Reading a nanobody interface with a DUF5329 protein

The surface our nanobody covers is mostly helical, with a little strand and loop alongside, and it mixes charged side chains with aromatic and aliphatic ones. It belongs to a DUF5329 domain-containing protein from Chitinivorax. Every structure here is computed, and everything we conclude about binding is a prediction rather than a measurement.

The target sequence: MMNKPIMWVALAAAGLIGSAQAALDPDSAHEVEDLLKRMGQSGCTFVHNGDAHTAKEAVAHLRLKLEKAGHRLRTTEDFIDQLASKSNLTGRPYLLRCVGLPEMQSARWLRAELKWMRHRSAAE

The starting nanobody: QVQLVESGGGLVQPGGRLRLSCAASGFTFGLAFMQWYRQSPGTERELVAAIGPLGIRKDYGDSVKGRFTISRDNAKTTVYLEMNSLKPEDTATYYCSALDEEGEYWGRGTQVTVSS

Residues are numbered sequentially along each chain, with no antibody numbering scheme. Each variant makes one substitution in the binder and is compared with the baseline, the best design up to that point.

1. Arg57Tyr, in CDR2: keep or toss, binding-wise? Keep; predicted binding improves. Arg57 lies against the target's Arg38 and Trp116, putting two positive charges close together. Tyrosine still touches Trp116 and adds a hydrogen bond to it. Trading repulsion for a neutral polar contact plausibly helps, and Tyr57 joins the baseline.

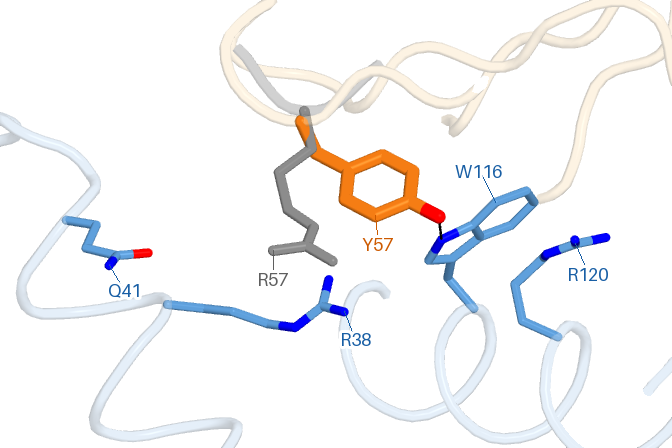
Arg57Tyr near Arg38 and Trp116, with the old side chain in gray, the new one in orange and target residues in blue. The close-ups each come from a single predicted structure, whose polar contacts are dashed; a bond that most other predictions lack is treated as absent in the text.

2. Can you tell me whether the CDR3 variant Glu101Phe gains or loses affinity? It is predicted to lose a great deal. Glutamate forms a salt bridge with the target's Arg108 and a backbone hydrogen bond with Lys115. Phenylalanine gives up both to rest on the target's Arg111 and Ala112, apparently a poor substitute for the charge pair.

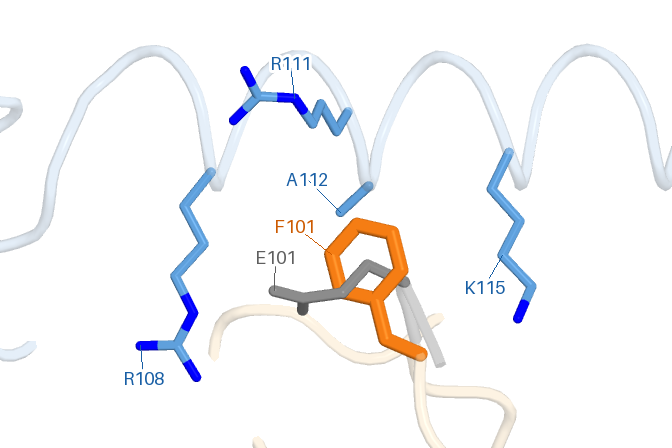
Glu101Phe with target Arg108, Arg111, Ala112 and Lys115.

3. What is the net effect when the baseline takes Tyr57Ile? A large loss in predicted binding. Isoleucine touches the target's Arg38 and Trp116, but its side chain cannot make tyrosine's hydrogen bond. Binder Gln35 and Ala50 also leave Trp116. Being uncharged, it seems, is not enough at this position.

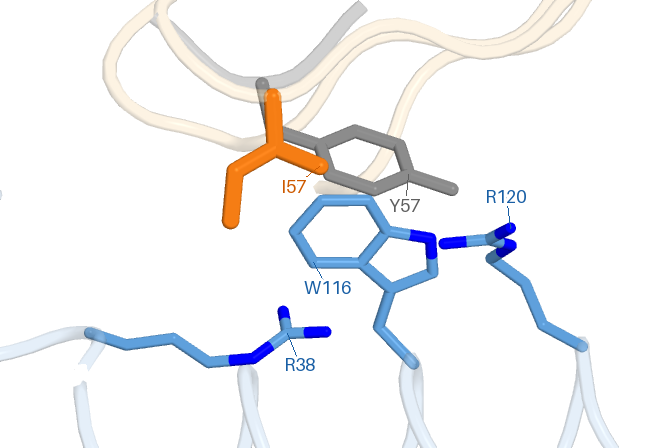
Tyr57Ile with target Arg38, Trp116 and Arg120.

4. Should we keep or toss Leu54Val, in CDR2? Either; modelled binding is essentially unaffected, so leucine stays. Leu54 nestles among the target's Ser42, Cys44, Cys98 and Trp109, while the shorter valine reaches only the two cysteines. This patch appears to tolerate a smaller aliphatic group.

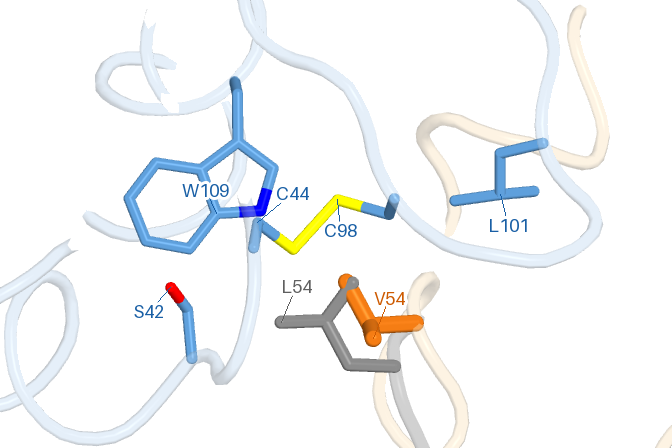
Leu54Val among target Ser42, Cys44, Cys98 and Trp109.

5. Does Thr28Tyr, in CDR1, gain or lose affinity? It loses heavily in the prediction. Threonine only grazes the target's Arg108, whereas tyrosine lies against it. The added contact does not explain the loss, though a large ring might disturb the arginine that binder Glu101 pairs with.

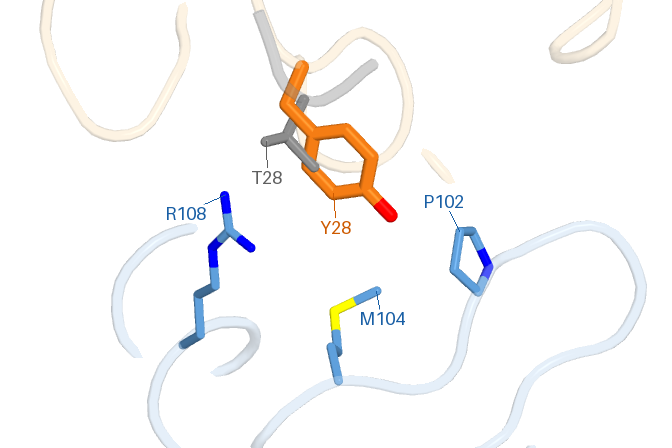
Thr28Tyr beside target Pro102, Met104 and Arg108.

6. What is the net effect of Asp100Thr, in CDR3? A gain in predicted binding, and Thr100 is carried forward. Aspartate hardly meets the target's Lys115; with threonine, the backbone hydrogen-bonds to it. Binder Thr28 also gains a hydrogen bond to target Arg108, while other contacts shift around target Trp116. The Lys115 bond appears in two of the weaker variants too, so it is unlikely to be the whole explanation.

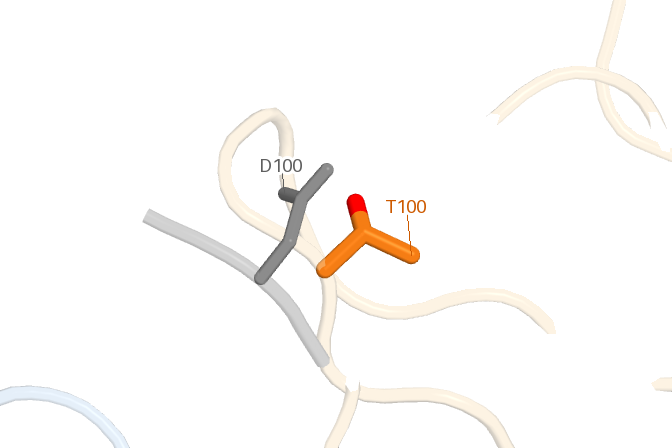
Asp100Thr, with no target residue close enough to be drawn.

7. Glu101Gln: keep or toss? Toss; computed binding worsens sharply. Glutamine has nearly the shape of glutamate and preserves the backbone hydrogen bond to the target's Lys115, but the salt bridge to Arg108 is gone. So close a comparison points to the negative charge as what matters.

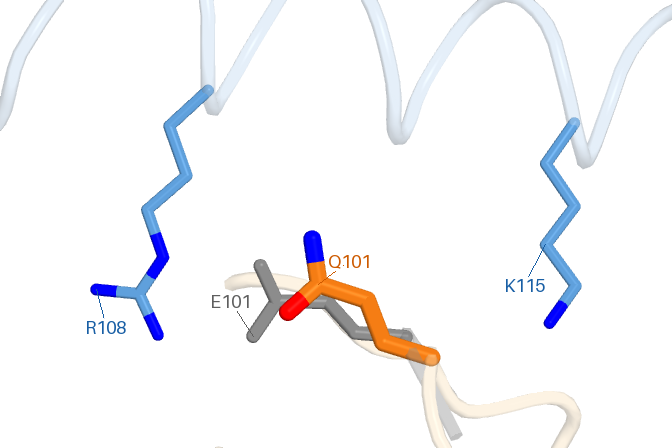
Glu101Gln with target Arg108 and Lys115.

8. Can you tell me whether Glu101His gains or loses affinity? It is expected to lose, by a wide margin. The modelling gives no dependable placement for this variant, so we cannot say what replaces glutamate's bonds to the target's Arg108 and Lys115. The result is at least consistent with a need for an acid.

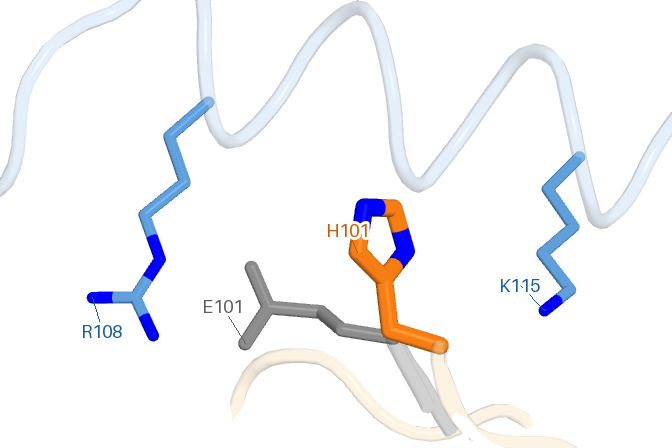
Glu101His with target Arg108 and Lys115.

9. What is the net effect of Glu102Thr, one step along CDR3? A loss in predicted binding. Both residues merely brush the target's Lys115, so the contacts offer no explanation. Longer-range attraction between glutamate and lysine is one possibility.

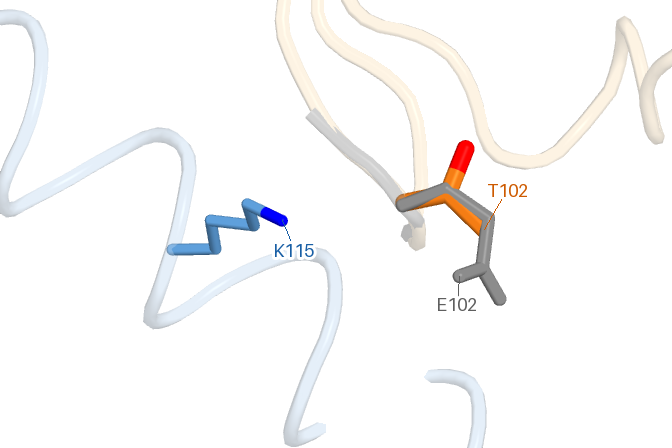
Glu102Thr near target Lys115.

10. Do we keep or toss Asp59Gln, in CDR2? Toss; modelled binding worsens. Aspartate's salt bridge with the target's Arg120 becomes a hydrogen bond from a longer, neutral side chain. That may be a less comfortable fit, though one variant cannot separate the effect of length from that of charge.

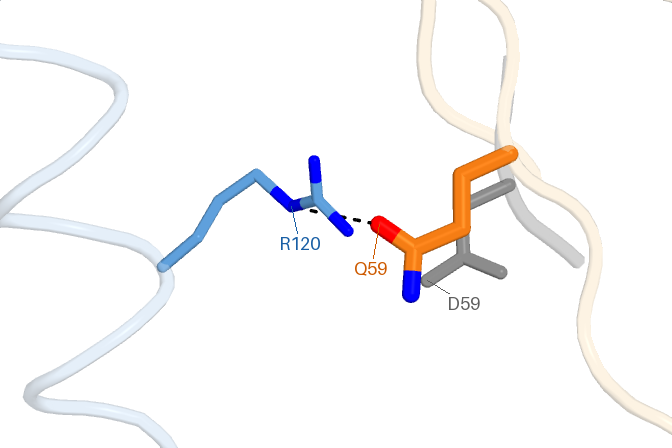
Asp59Gln facing target Arg120.

11. Does Glu104Arg, in CDR3, gain or lose affinity? Neither; predicted affinity is about the same, and glutamate stays. Both side chains hydrogen-bond to the target's His119, and arginine also leans on it, while several CDR1 contacts rearrange. Histidine can donate or accept a hydrogen bond, which may be why either charge serves.

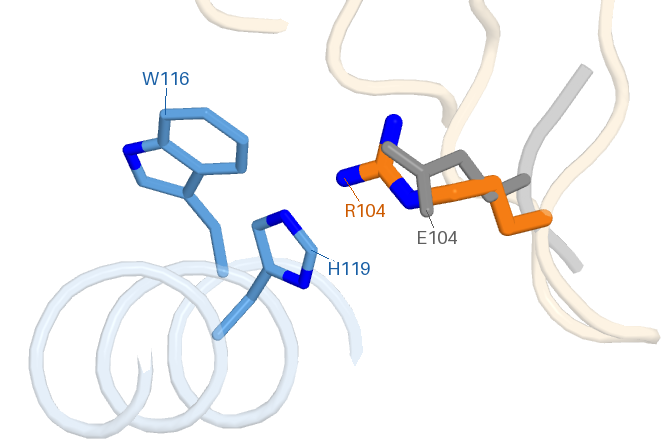
Glu104Arg with target Trp116 and His119.

12. What is the net effect of Leu54His? A large loss in computed binding. In this baseline, leucine touches the target's Ser42, Cys44, Cys98, Leu101 and Trp109. Histidine retains only Cys98 and Trp109, hydrogen-bonding to the latter. Since valine also sheds contacts at no clear cost, the likelier trouble is a polar ring in a largely hydrophobic patch.

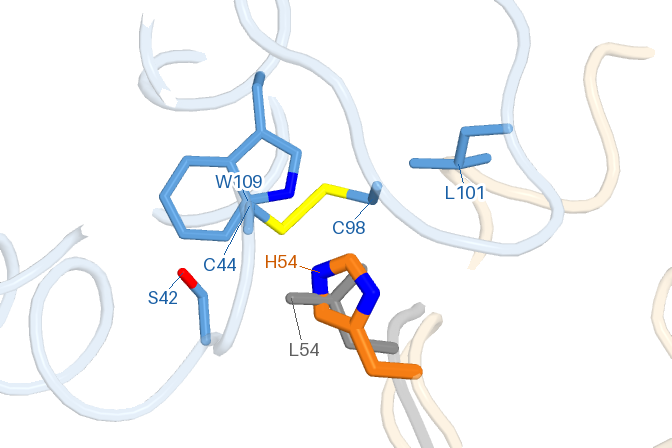
Leu54His among target Ser42, Cys44, Cys98, Leu101 and Trp109.

13. Asp59Arg: keep or toss? Toss; predicted binding worsens. The salt bridge to the target's Arg120 disappears, and the new arginine settles against Ala123 instead. A long, positive side chain is plausibly an awkward neighbor for Arg120, and new hydrogen bonds elsewhere do not compensate.

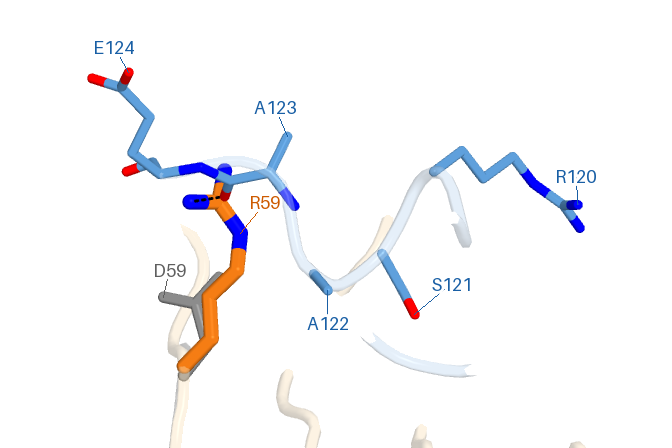
Asp59Arg beside target Arg120, Ser121 and Ala123.

14. Can you tell me whether Pro53Val, in CDR2, gains or loses affinity? It loses in the prediction. Proline rests on the target's Trp116, whereas valine only skims Trp109 and Glu113. Proline also restricts the backbone, so both the lost contact and a looser loop could contribute.

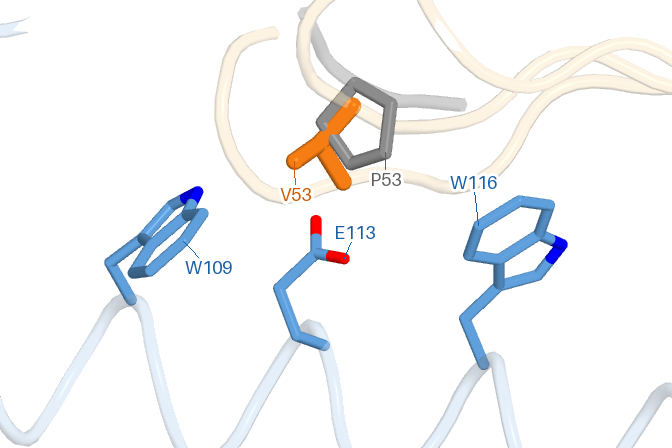
Pro53Val with target Trp109, Glu113 and Trp116.

15. What is the net effect of Tyr57Trp? A large loss in modelled binding. Tyrosine lies on the target's Trp116, but tryptophan makes only a glancing contact with Arg38. Binder Pro53 also leaves Trp116, and binder Phe33 and Asp59 both lose target Arg120. The larger ring seems to unsettle its neighbors.

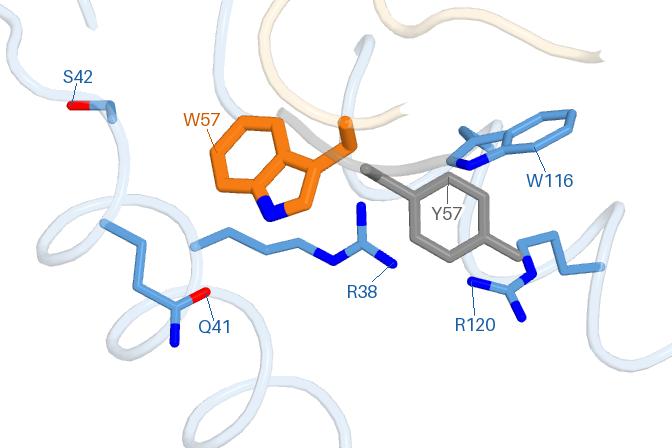
Tyr57Trp with target Arg38, Trp116 and Arg120.

16. Should we keep or toss Phe33Trp, in CDR1? Keep; predicted binding improves greatly, and Trp33 enters the baseline. Phenylalanine touches the target's Trp116 and Arg120. Tryptophan holds on to Trp116 and both presses against and hydrogen-bonds to Glu113. Binder Gln35 and Ala50 close in on Trp116 and binder Leu47 on Arg120, although Thr28 and Leu31 give up some contacts. The indole probably suits this spot because it combines a broad face with an NH for the acid.

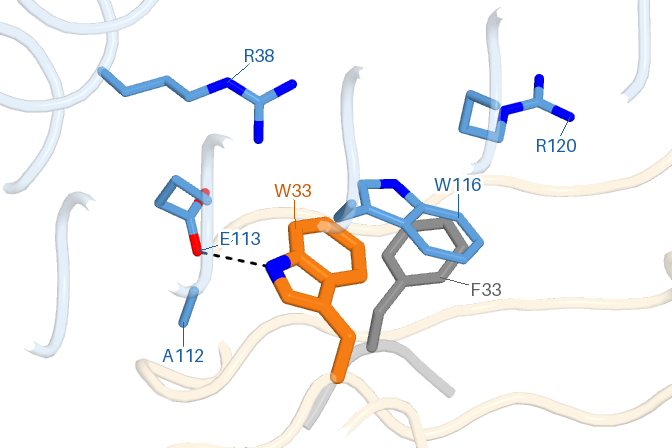
Phe33Trp with target Glu113, Trp116 and Arg120.

17. Does Tyr57Asn gain or lose affinity? Neither; computed affinity hardly changes, so tyrosine stays. With Trp33 present, Tyr57 hydrogen-bonds to the backbone of the target's Arg38 and Ser42 and lies against Arg38 and Gln41. Asparagine only grazes Arg38 and Glu113. Those tyrosine contacts therefore seem dispensable here; perhaps the position mainly needs a neutral, polar residue that is not too bulky.

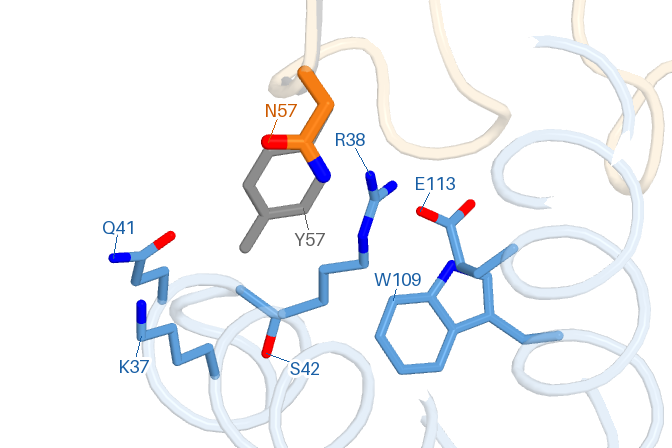
Tyr57Asn with target Arg38, Gln41, Ser42 and Glu113.

18. What is the net effect of Trp33Met? A large loss in predicted binding. Methionine touches the target's Trp116, His119 and Arg120 but abandons Glu113, and binder Gln35 and Leu47 lose their contacts with Trp116 and Arg120, respectively. Like phenylalanine, it has no side-chain donor for Glu113, which supports our reading of the indole.

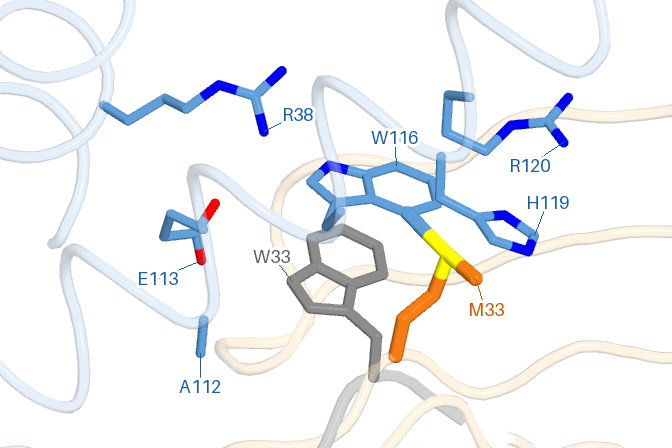
Trp33Met with target Glu113, Trp116, His119 and Arg120.

19. Asp59Gly: keep or toss? Either; modelled binding is about the same, and aspartate stays. Glycine makes no lasting contact with the target, so the salt bridge to Arg120 goes at little apparent cost. Glutamine and arginine may therefore have suffered from their length more than from the missing charge, although they are compared with a baseline that lacks Trp33.

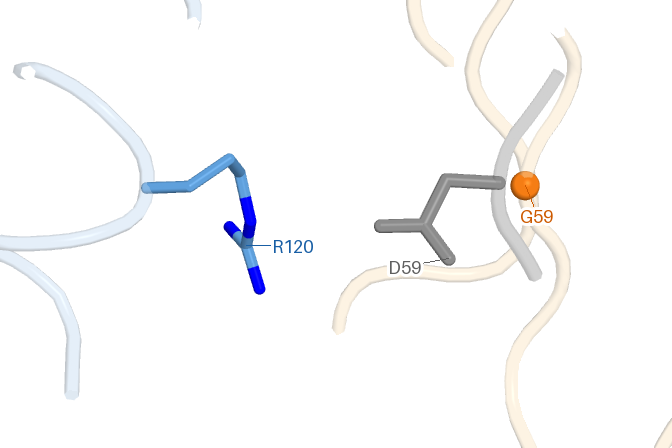
Asp59Gly near target Arg120.

The best design overall carries Arg57Tyr, Asp100Thr and Phe33Trp. It is predicted to bind far better than the starting nanobody, and its interface is modelled with confidence.

The final sequence: QVQLVESGGGLVQPGGRLRLSCAASGFTFGLAWMQWYRQSPGTERELVAAIGPLGIYKDYGDSVKGRFTISRDNAKTTVYLEMNSLKPEDTATYYCSALTEEGEYWGRGTQVTVSS

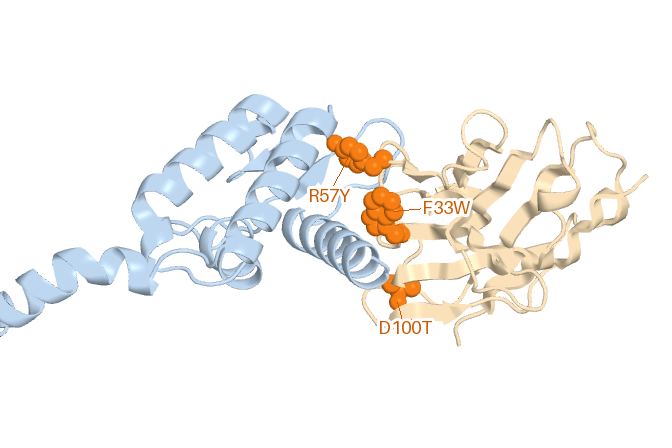
The whole final complex, with the target in pale blue, the binder in pale orange and the side chains that differ from the start as orange spheres.

So what does this target want from a binder? The predictions favor two features most strongly: tryptophan at binder position 33, lying on the target's Trp116 and hydrogen-bonding to Glu113, and glutamate at 101, paired with the target's Arg108. Binder Gln35, Leu47, Ala50 and Leu99 also surround Trp116, though none is varied here.

In CDR2, the predictions favor proline at 53, an aliphatic residue such as leucine or valine at 54 for the patch around the target's Cys98, and a neutral polar residue at 57, either tyrosine or, alongside Trp33, asparagine. Position 59 accepts aspartate or, again alongside Trp33, glycine. In CDR3, they favor threonine at 100 and glutamate at 102, while 104 can meet the target's His119 with glutamate or arginine.

The choices to avoid, by the same predictions, are a neutral residue at 101, histidine at 54, arginine, isoleucine or tryptophan at 57, long side chains at 59, methionine at 33 and tyrosine at 28.